The target is a DUF3887 domain-containing protein from Pseudodesulfovibrio, possibly a single domain of it: MRIRYYLATGLLVLLLASPSPSAAFEASGWKQQGPEFHAEQFFDLMVEGRVEDAFKTLMGKERTDTVIELKQELERECEKSGNPLGYEQIFKQRVGKSLIRLRYLLLFPKMPKTFDIYYYNPDGQGWNLRTFTYGRDIKSAFNQ

The starting binder is a nanobody, numbered sequentially along its chain: EVQLVESGGGLVQAGGSLRLSCVASGITISRAYLAWYRQPPGNERDWVATIYRSGIEYADSVKGRFTVSRDNAKNTLYLQMNSLEPEDTATYYCWDIINYIWGQGTLVTVSS

Predicted complex (target, then binder):
Amino acid sequence: MRIRYYLATGLLVLLLASPSPSAAFEASGWKQQGPEFHAEQFFDLMVEGRVEDAFKTLMGKERTDTVIELKQELERECEKSGNPLGYEQIFKQRVGKSLIRLRYLLLFPKMPKTFDIYYYNPDGQGWNLRTFTYGRDIKSAFNQ
Amino acid sequence: EVQLVESGGGLVQAGGSLRLSCVASGITISRAYLAWYRQPPGNERDWVATIYRSGIEYADSVKGRFTVSRDNAKNTLYLQMNSLEPEDTATYYCWDIINYIWGQGTLVTVSS
């Protein structure tokens, strides 16, 4: 899966290409445990200031190069303002049985950052990350 | 450079206990995000437990019977398995979530 992102008025949208059938290790990781398990590994590592490691767990080691600019931005934020103090899931939206959107706030000391993370499970055999969006300003937490 | 080596597998009777070890090199256990998985004969790998820096999560099928712990001095992750059942028969693997490294596995056989 390749991730592409688009910059729009304070909101960065990152689109992931659908993965080929993955190797057993990728398929068996977080996909059976579910979306929150997967997302919260990412946020735990972000709270530790381990931005590169966080994106490896979110997207897989090979795909993290597609978001180099976002990783650098978040690393600079950790250096400038301190590591995030925590994170909160602020809602979960389900569309049918097969599609879930999770919204999290990542709580940097001065300003939250918003992540929407989209997961897809068409056959019930495991969740797949499809895309996420990143919001730089506080208004993104309030948008639908 | 990162290596995980499991050991401690063997044959045990139902109701028994066994402790598996996963010795790490190239990473520091205290900072690692690691998981235990198992592969029953003829089946896909199933998640058993994950240890984060901040906590431990268990699959429902093993809660209360299995315990994960670290020994930072030995750079080793343990899986203590109690009240073993025949359904626990599998090859057990240690997995590095961040670096995508599997160990080679250790076989556990639980007899009736």

The structures and binding effects described here are model predictions, so experiments might show something different.

The nanobody sits against a largely helical surface. Its CDR1 residues Arg31 and Tyr33 reach the target's Arg50 and Glu48, while Thr50, Tyr52 and Arg53 in CDR2 meet the target's Phe37, Gln41 and Glu48. In CDR3, Ile97, Ile98 and Tyr100 lie against target residues including Gln41, Leu45 and Phe25, and framework Tyr37 and Trp47 touch the target's Gln33. Each step tests a mutation on the baseline, the best design so far.

What does Y33K do in CDR1?

Result: The modelled interaction gets much weaker. Tyr33 rests against the target's Asp44 and Leu45 and hydrogen-bonds to Glu48, whereas the lysine variant has no reliable placement. A positive charge near these acids apparently cannot replace the tyrosine.

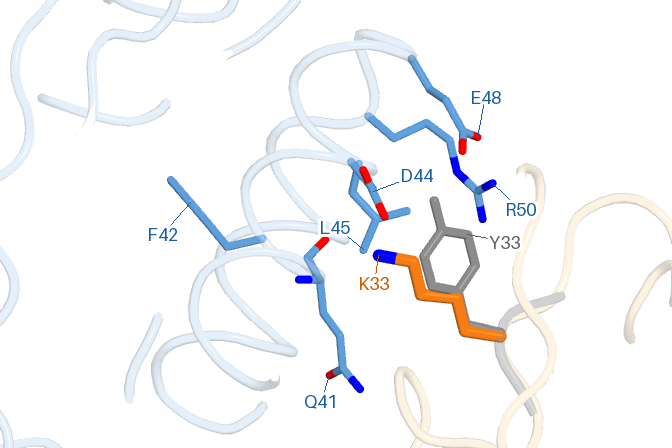
Y33K overlaid on the earlier pose near target Asp44, Leu45 and Glu48, with the old side chain gray, the new one orange and target residues blue. Throughout, dashed lines are the polar contacts of just the one model drawn; the text counts only contacts that most of the models share.

How does N99Y fare in CDR3?

Result: It is predicted to bind worse. Asn99 only grazes the target's Lys56, yet with tyrosine the model cannot settle on a pose. So light a contact does little to explain the loss.

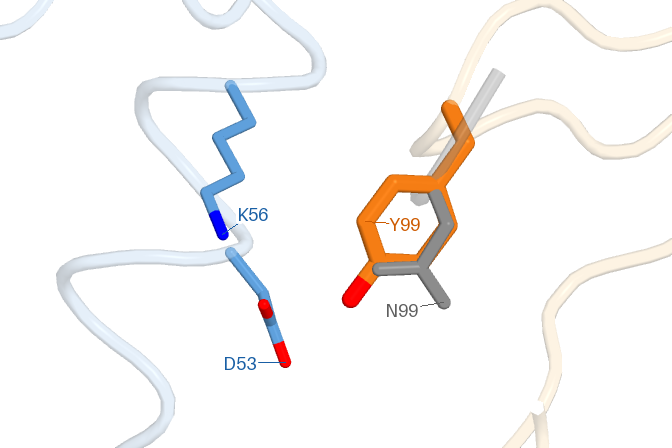
N99Y beside target Asp53 and Lys56.

What happens with Y33F in CDR1?

Result: The calculation strongly disfavors it. Phenylalanine keeps the ring but lacks the hydroxyl, and the docking becomes uncertain. This suggests that the hydrogen bond to the target's Glu48 matters.

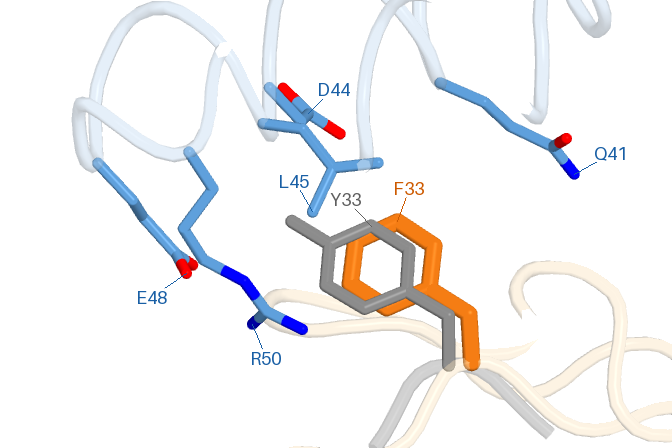
Y33F with target Asp44, Leu45 and Glu48.

What is the effect of I98T in CDR3?

Result: It is predicted to diminish binding sharply. Ile98 lies against the target's Leu45 and Asp53, while the threonine variant finds no dependable pose. A smaller, polar side chain probably covers the leucine poorly.

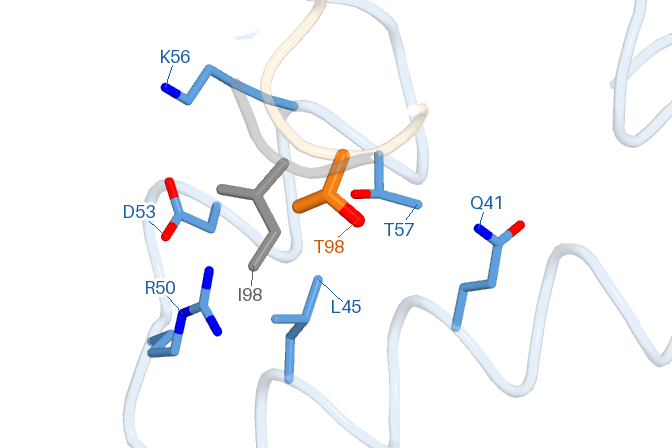
I98T near target Leu45, Asp53 and Lys56.

And I97F, next door in CDR3?

Result: This design is far inferior by the score. Ile97 touches the target's Gln41, and with phenylalanine the complex cannot be placed with confidence. The rigid ring may be too bulky for the space.

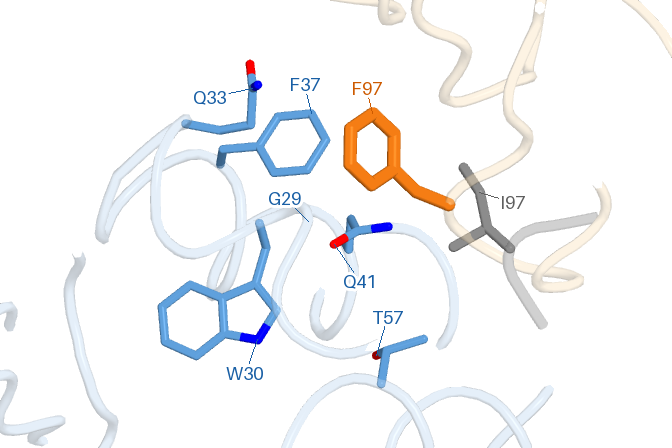
I97F among target Trp30, Phe37 and Gln41.

What follows from W95A at the base of CDR3?

Result: The modelled interaction gets weaker. Neither side chain contacts the target consistently, but the pose shifts. The binder's Tyr37 and Ile97 lose their packing against target Gly29 and Gln41, while its Trp47, Ser54 and Glu57 pick up target Gly29, Asp44 and Gln33, respectively. The tryptophan may help hold the binding face in position.

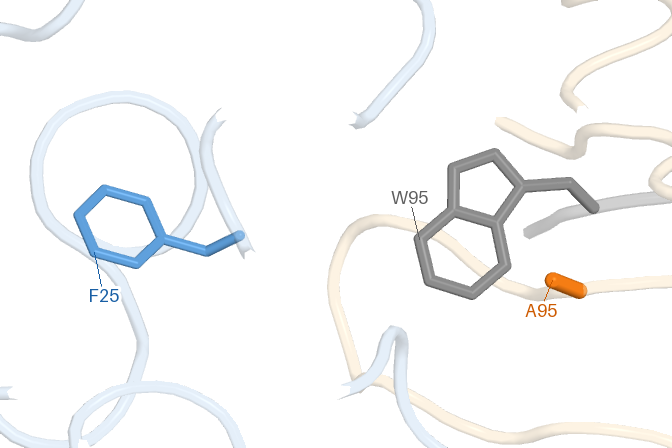
W95A with target Phe25.

How does Y33V compare in CDR1?

Result: It is predicted to bind far worse, and no trustworthy pose emerges. Valine has neither tyrosine's broad ring to cover the target's Asp44 and Leu45 nor its hydroxyl to reach Glu48.

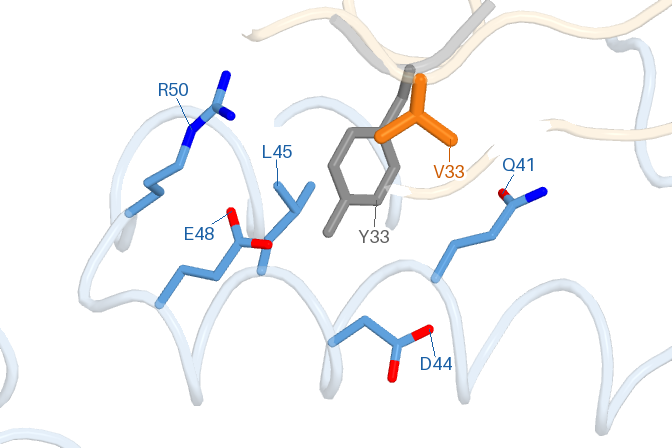
Y33V near target Asp44, Leu45 and Glu48.

What does Y52W bring to CDR2?

Result: The calculation disfavors it heavily. Tyr52 both leans on and hydrogen-bonds to the target's Gln41, whereas tryptophan leaves the placement unresolved. Its larger ring and different polar geometry probably fit less well.

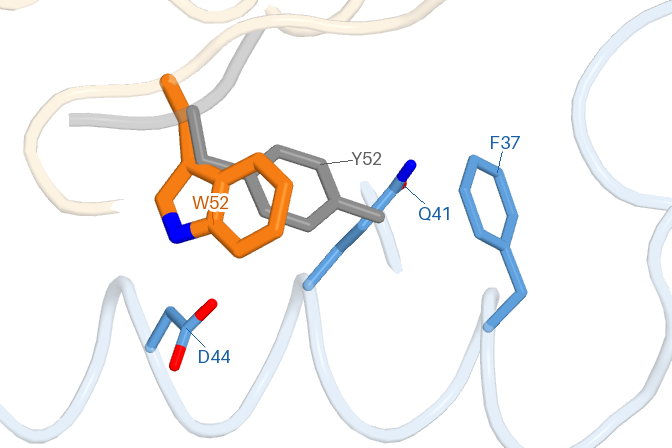
Y52W overlaid on the earlier pose, with target Phe37, Gln41 and Asp44.

What comes of S54G in CDR2?

Result: It is predicted to boost binding and becomes the baseline. Neither residue has a lasting target contact, so contacts do not explain the gain. Glycine may let the loop turn more comfortably.

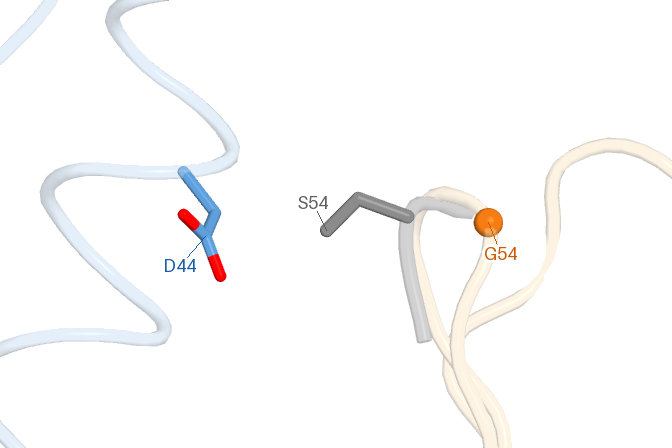
S54G near target Asp44.

How does I98P play out in CDR3?

Result: The modelled interaction gets far weaker. In this baseline, Ile98 nestles against the target's Leu45, Asp53 and Lys56, but the proline variant has no reliable pose. Proline reaches less far and may also distort the loop.

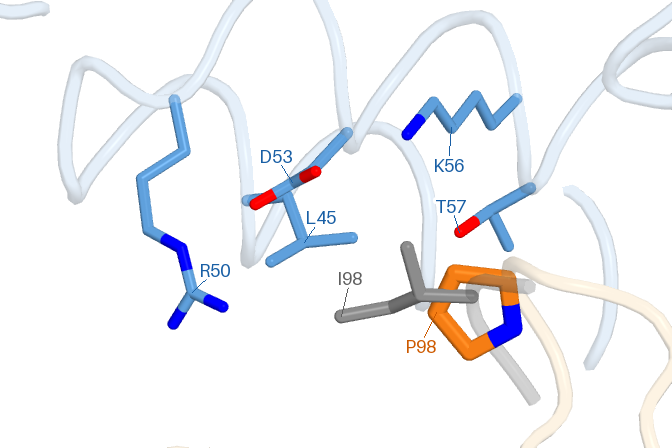
I98P overlaid on the earlier pose, with target Leu45, Asp53 and Lys56.

What does R53V change in CDR2?

Result: The design is inferior by the score. Arg53 here forms a salt bridge with the target's Asp44 and touches Glu48. Valine touches both acids but cannot pair with their charge, a likely cause of the loss. The binder's Tyr37 also loses its hydrogen bond to target Gln33.

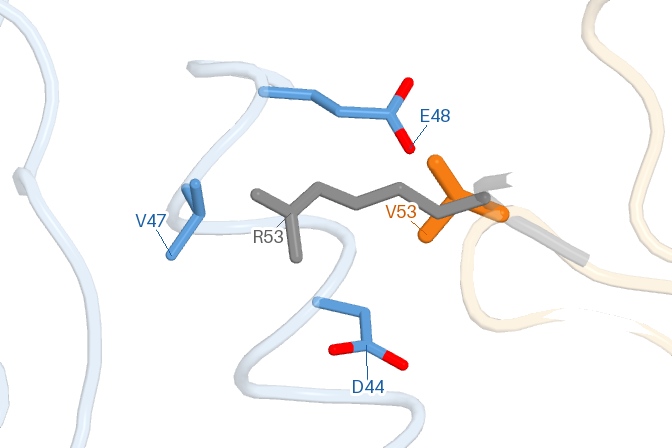
R53V beside target Asp44, Val47 and Glu48.

What about R31Y in CDR1?

Result: It is predicted to bind worse. Tyrosine keeps the backbone hydrogen bond to the target's Arg50 and removes a close pairing of like charges, but gives up the packing against that residue. The binder's Arg45 also loses a backbone hydrogen bond to target Gln32. These losses seem to outweigh any relief from repulsion.

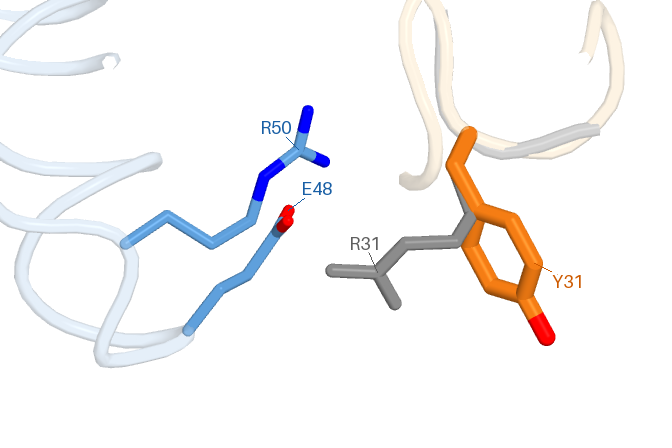
R31Y with target Glu48 and Arg50.

Where does T50Q in CDR2 lead?

Result: The calculation favors it, and it joins S54G in the baseline. Threonine and glutamine both rest against the target's Phe37, so the contacts offer no clear reason. An amide may suit the nearby target glutamines.

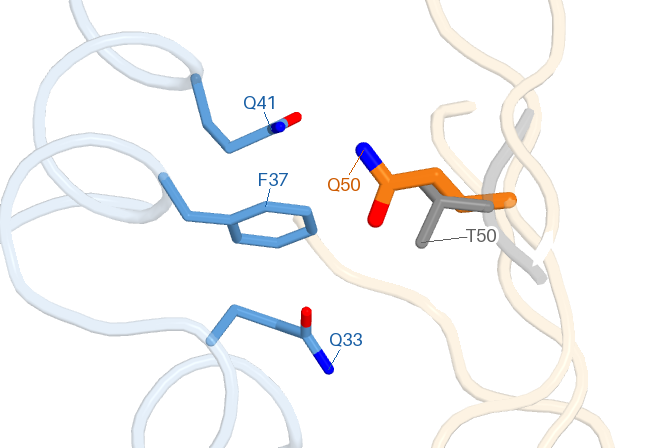
T50Q among target Gln33, Phe37 and Gln41.

How is I98L received in CDR3?

Result: It is predicted to diminish binding greatly. Leucine matches isoleucine in size and hydrophobicity, yet the model cannot dock this variant with confidence. The fit against the target's Leu45, Asp53 and Lys56 appears to depend on isoleucine's exact shape.

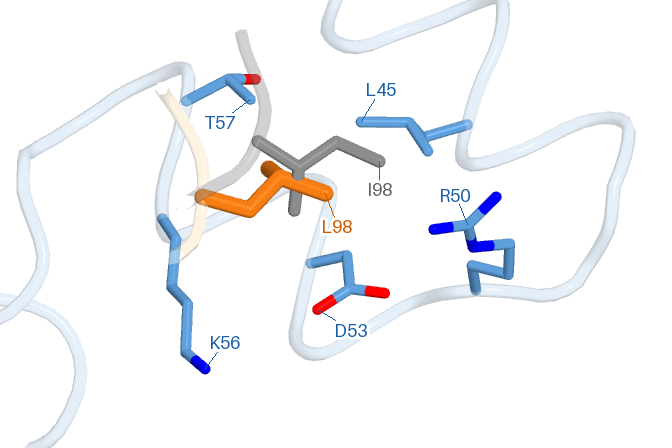
I98L near target Leu45, Asp53 and Lys56.

What does I97M do in CDR3?

Result: The modelled interaction gets stronger, and the mutation is kept. Methionine retains the contact with the target's Gln41 and also reaches Trp30, plausibly because its flexible chain fits where phenylalanine's ring does not. The binder's Gln50 trades contact with target Phe37 for a hydrogen bond to Gln33, and its Tyr100 gains target Ala24.

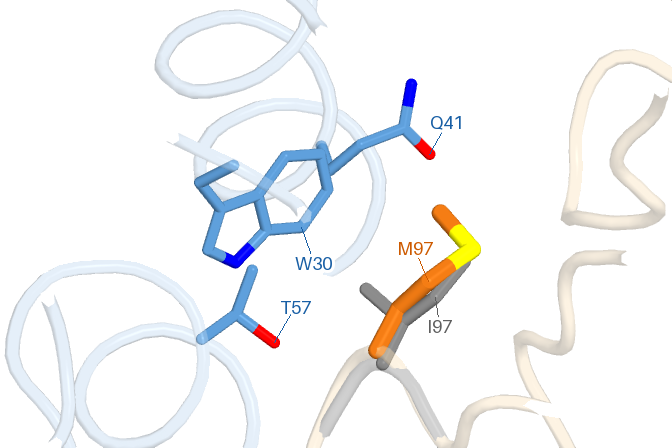
I97M with target Trp30, Gln41 and Thr57.

What happens when G54S returns serine to CDR2?

Result: The design is far inferior by the score, so glycine stays. Position 54 still makes no consistent contact, but the binder's Gln50 gives up its hydrogen bond to target Gln33 for contact with Phe37, and its Arg53 and Trp95 lose target Val47 and Trp30. This fits an indirect effect through loop shape.

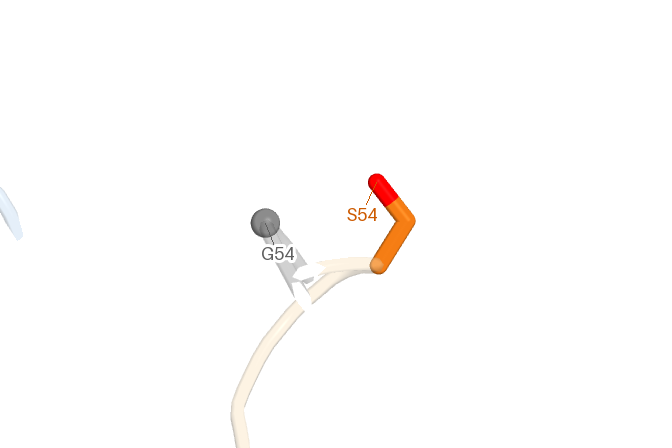
G54S, with no target residue close enough to be drawn.

How does Y100H fare in CDR3?

Result: It is predicted to bind worse. Tyr100 spreads across the target's Ala24, Ser28, Trp30, Thr57, Met59 and Gly60. Histidine keeps the hydrogen bond to the Thr57 backbone and adds one to that of Lys56, but lies against only Thr57. The binder's Met97 also loses target Trp30. Broad coverage seems to count for more than extra hydrogen bonding here.

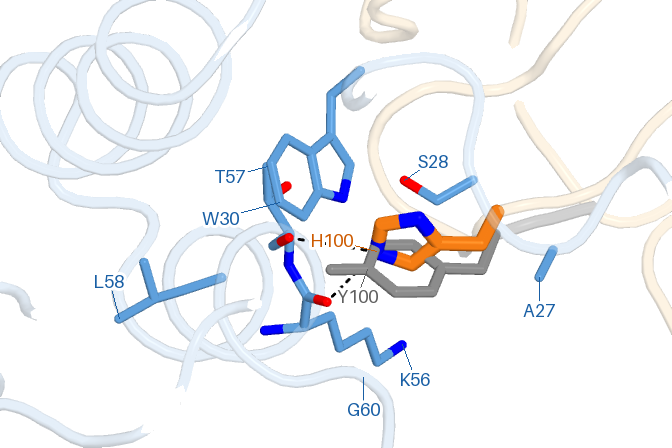
Y100H near target Trp30, Lys56, Thr57 and Gly60.

What is the effect of Q50N in CDR2?

Result: It is predicted to bind better and becomes the baseline. The shorter amide keeps the hydrogen bond to the target's Gln33 while also touching Phe37. The binder's Tyr52 and Met97 join it against that ring, suggesting a snugger fit, and its Arg53 switches its salt bridge from target Asp44 to Glu48.

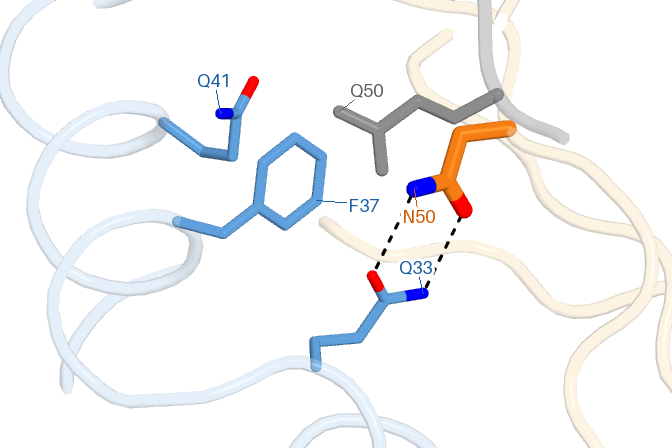
Q50N among target Gln33, Phe37 and Gln41.

The best design overall carries T50N, S54G and I97M. It is far superior to the start by the score, and its interface is predicted with confidence: EVQLVESGGGLVQAGGSLRLSCVASGITISRAYLAWYRQPPGNERDWVANIYRGGIEYADSVKGRFTVSRDNAKNTLYLQMNSLEPEDTATYYCWDMINYIWGQGTLVTVSS

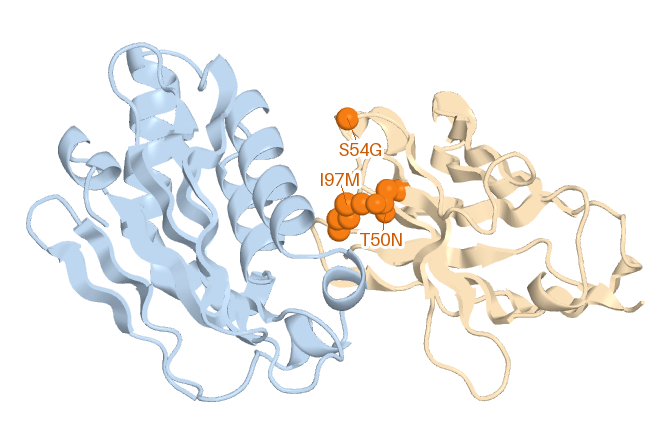
The whole final complex, with the target pale blue, the binder pale orange and side chains that differ from the start as orange spheres.

What does this target want from a binder?

The predictions favor an interface carried by tyrosines and closely fitted hydrophobic side chains. The binder's Tyr33 supplies a ring for the target's Leu45 and a hydroxyl for Glu48, Tyr52 lies against target Phe37 and Gln41, and Tyr100 covers the patch around target Trp30 and Thr57. Position 98 does best with isoleucine against target Leu45, and position 97 with flexible methionine against target Trp30 and Phe37.

Around this core, the calculations prefer a short amide at binder position 50 for the target's Gln33, arginine at 53 for its acidic Asp44 and Glu48, and glycine at 54. They also favor keeping the binder's Arg31, Trp95 and Asn99, the last of which ends up hydrogen-bonded to target Lys56. They argue against larger aromatic side chains at 52, 97 and 99, a smaller ring at 100, and even conservative substitutions at 33 and 98.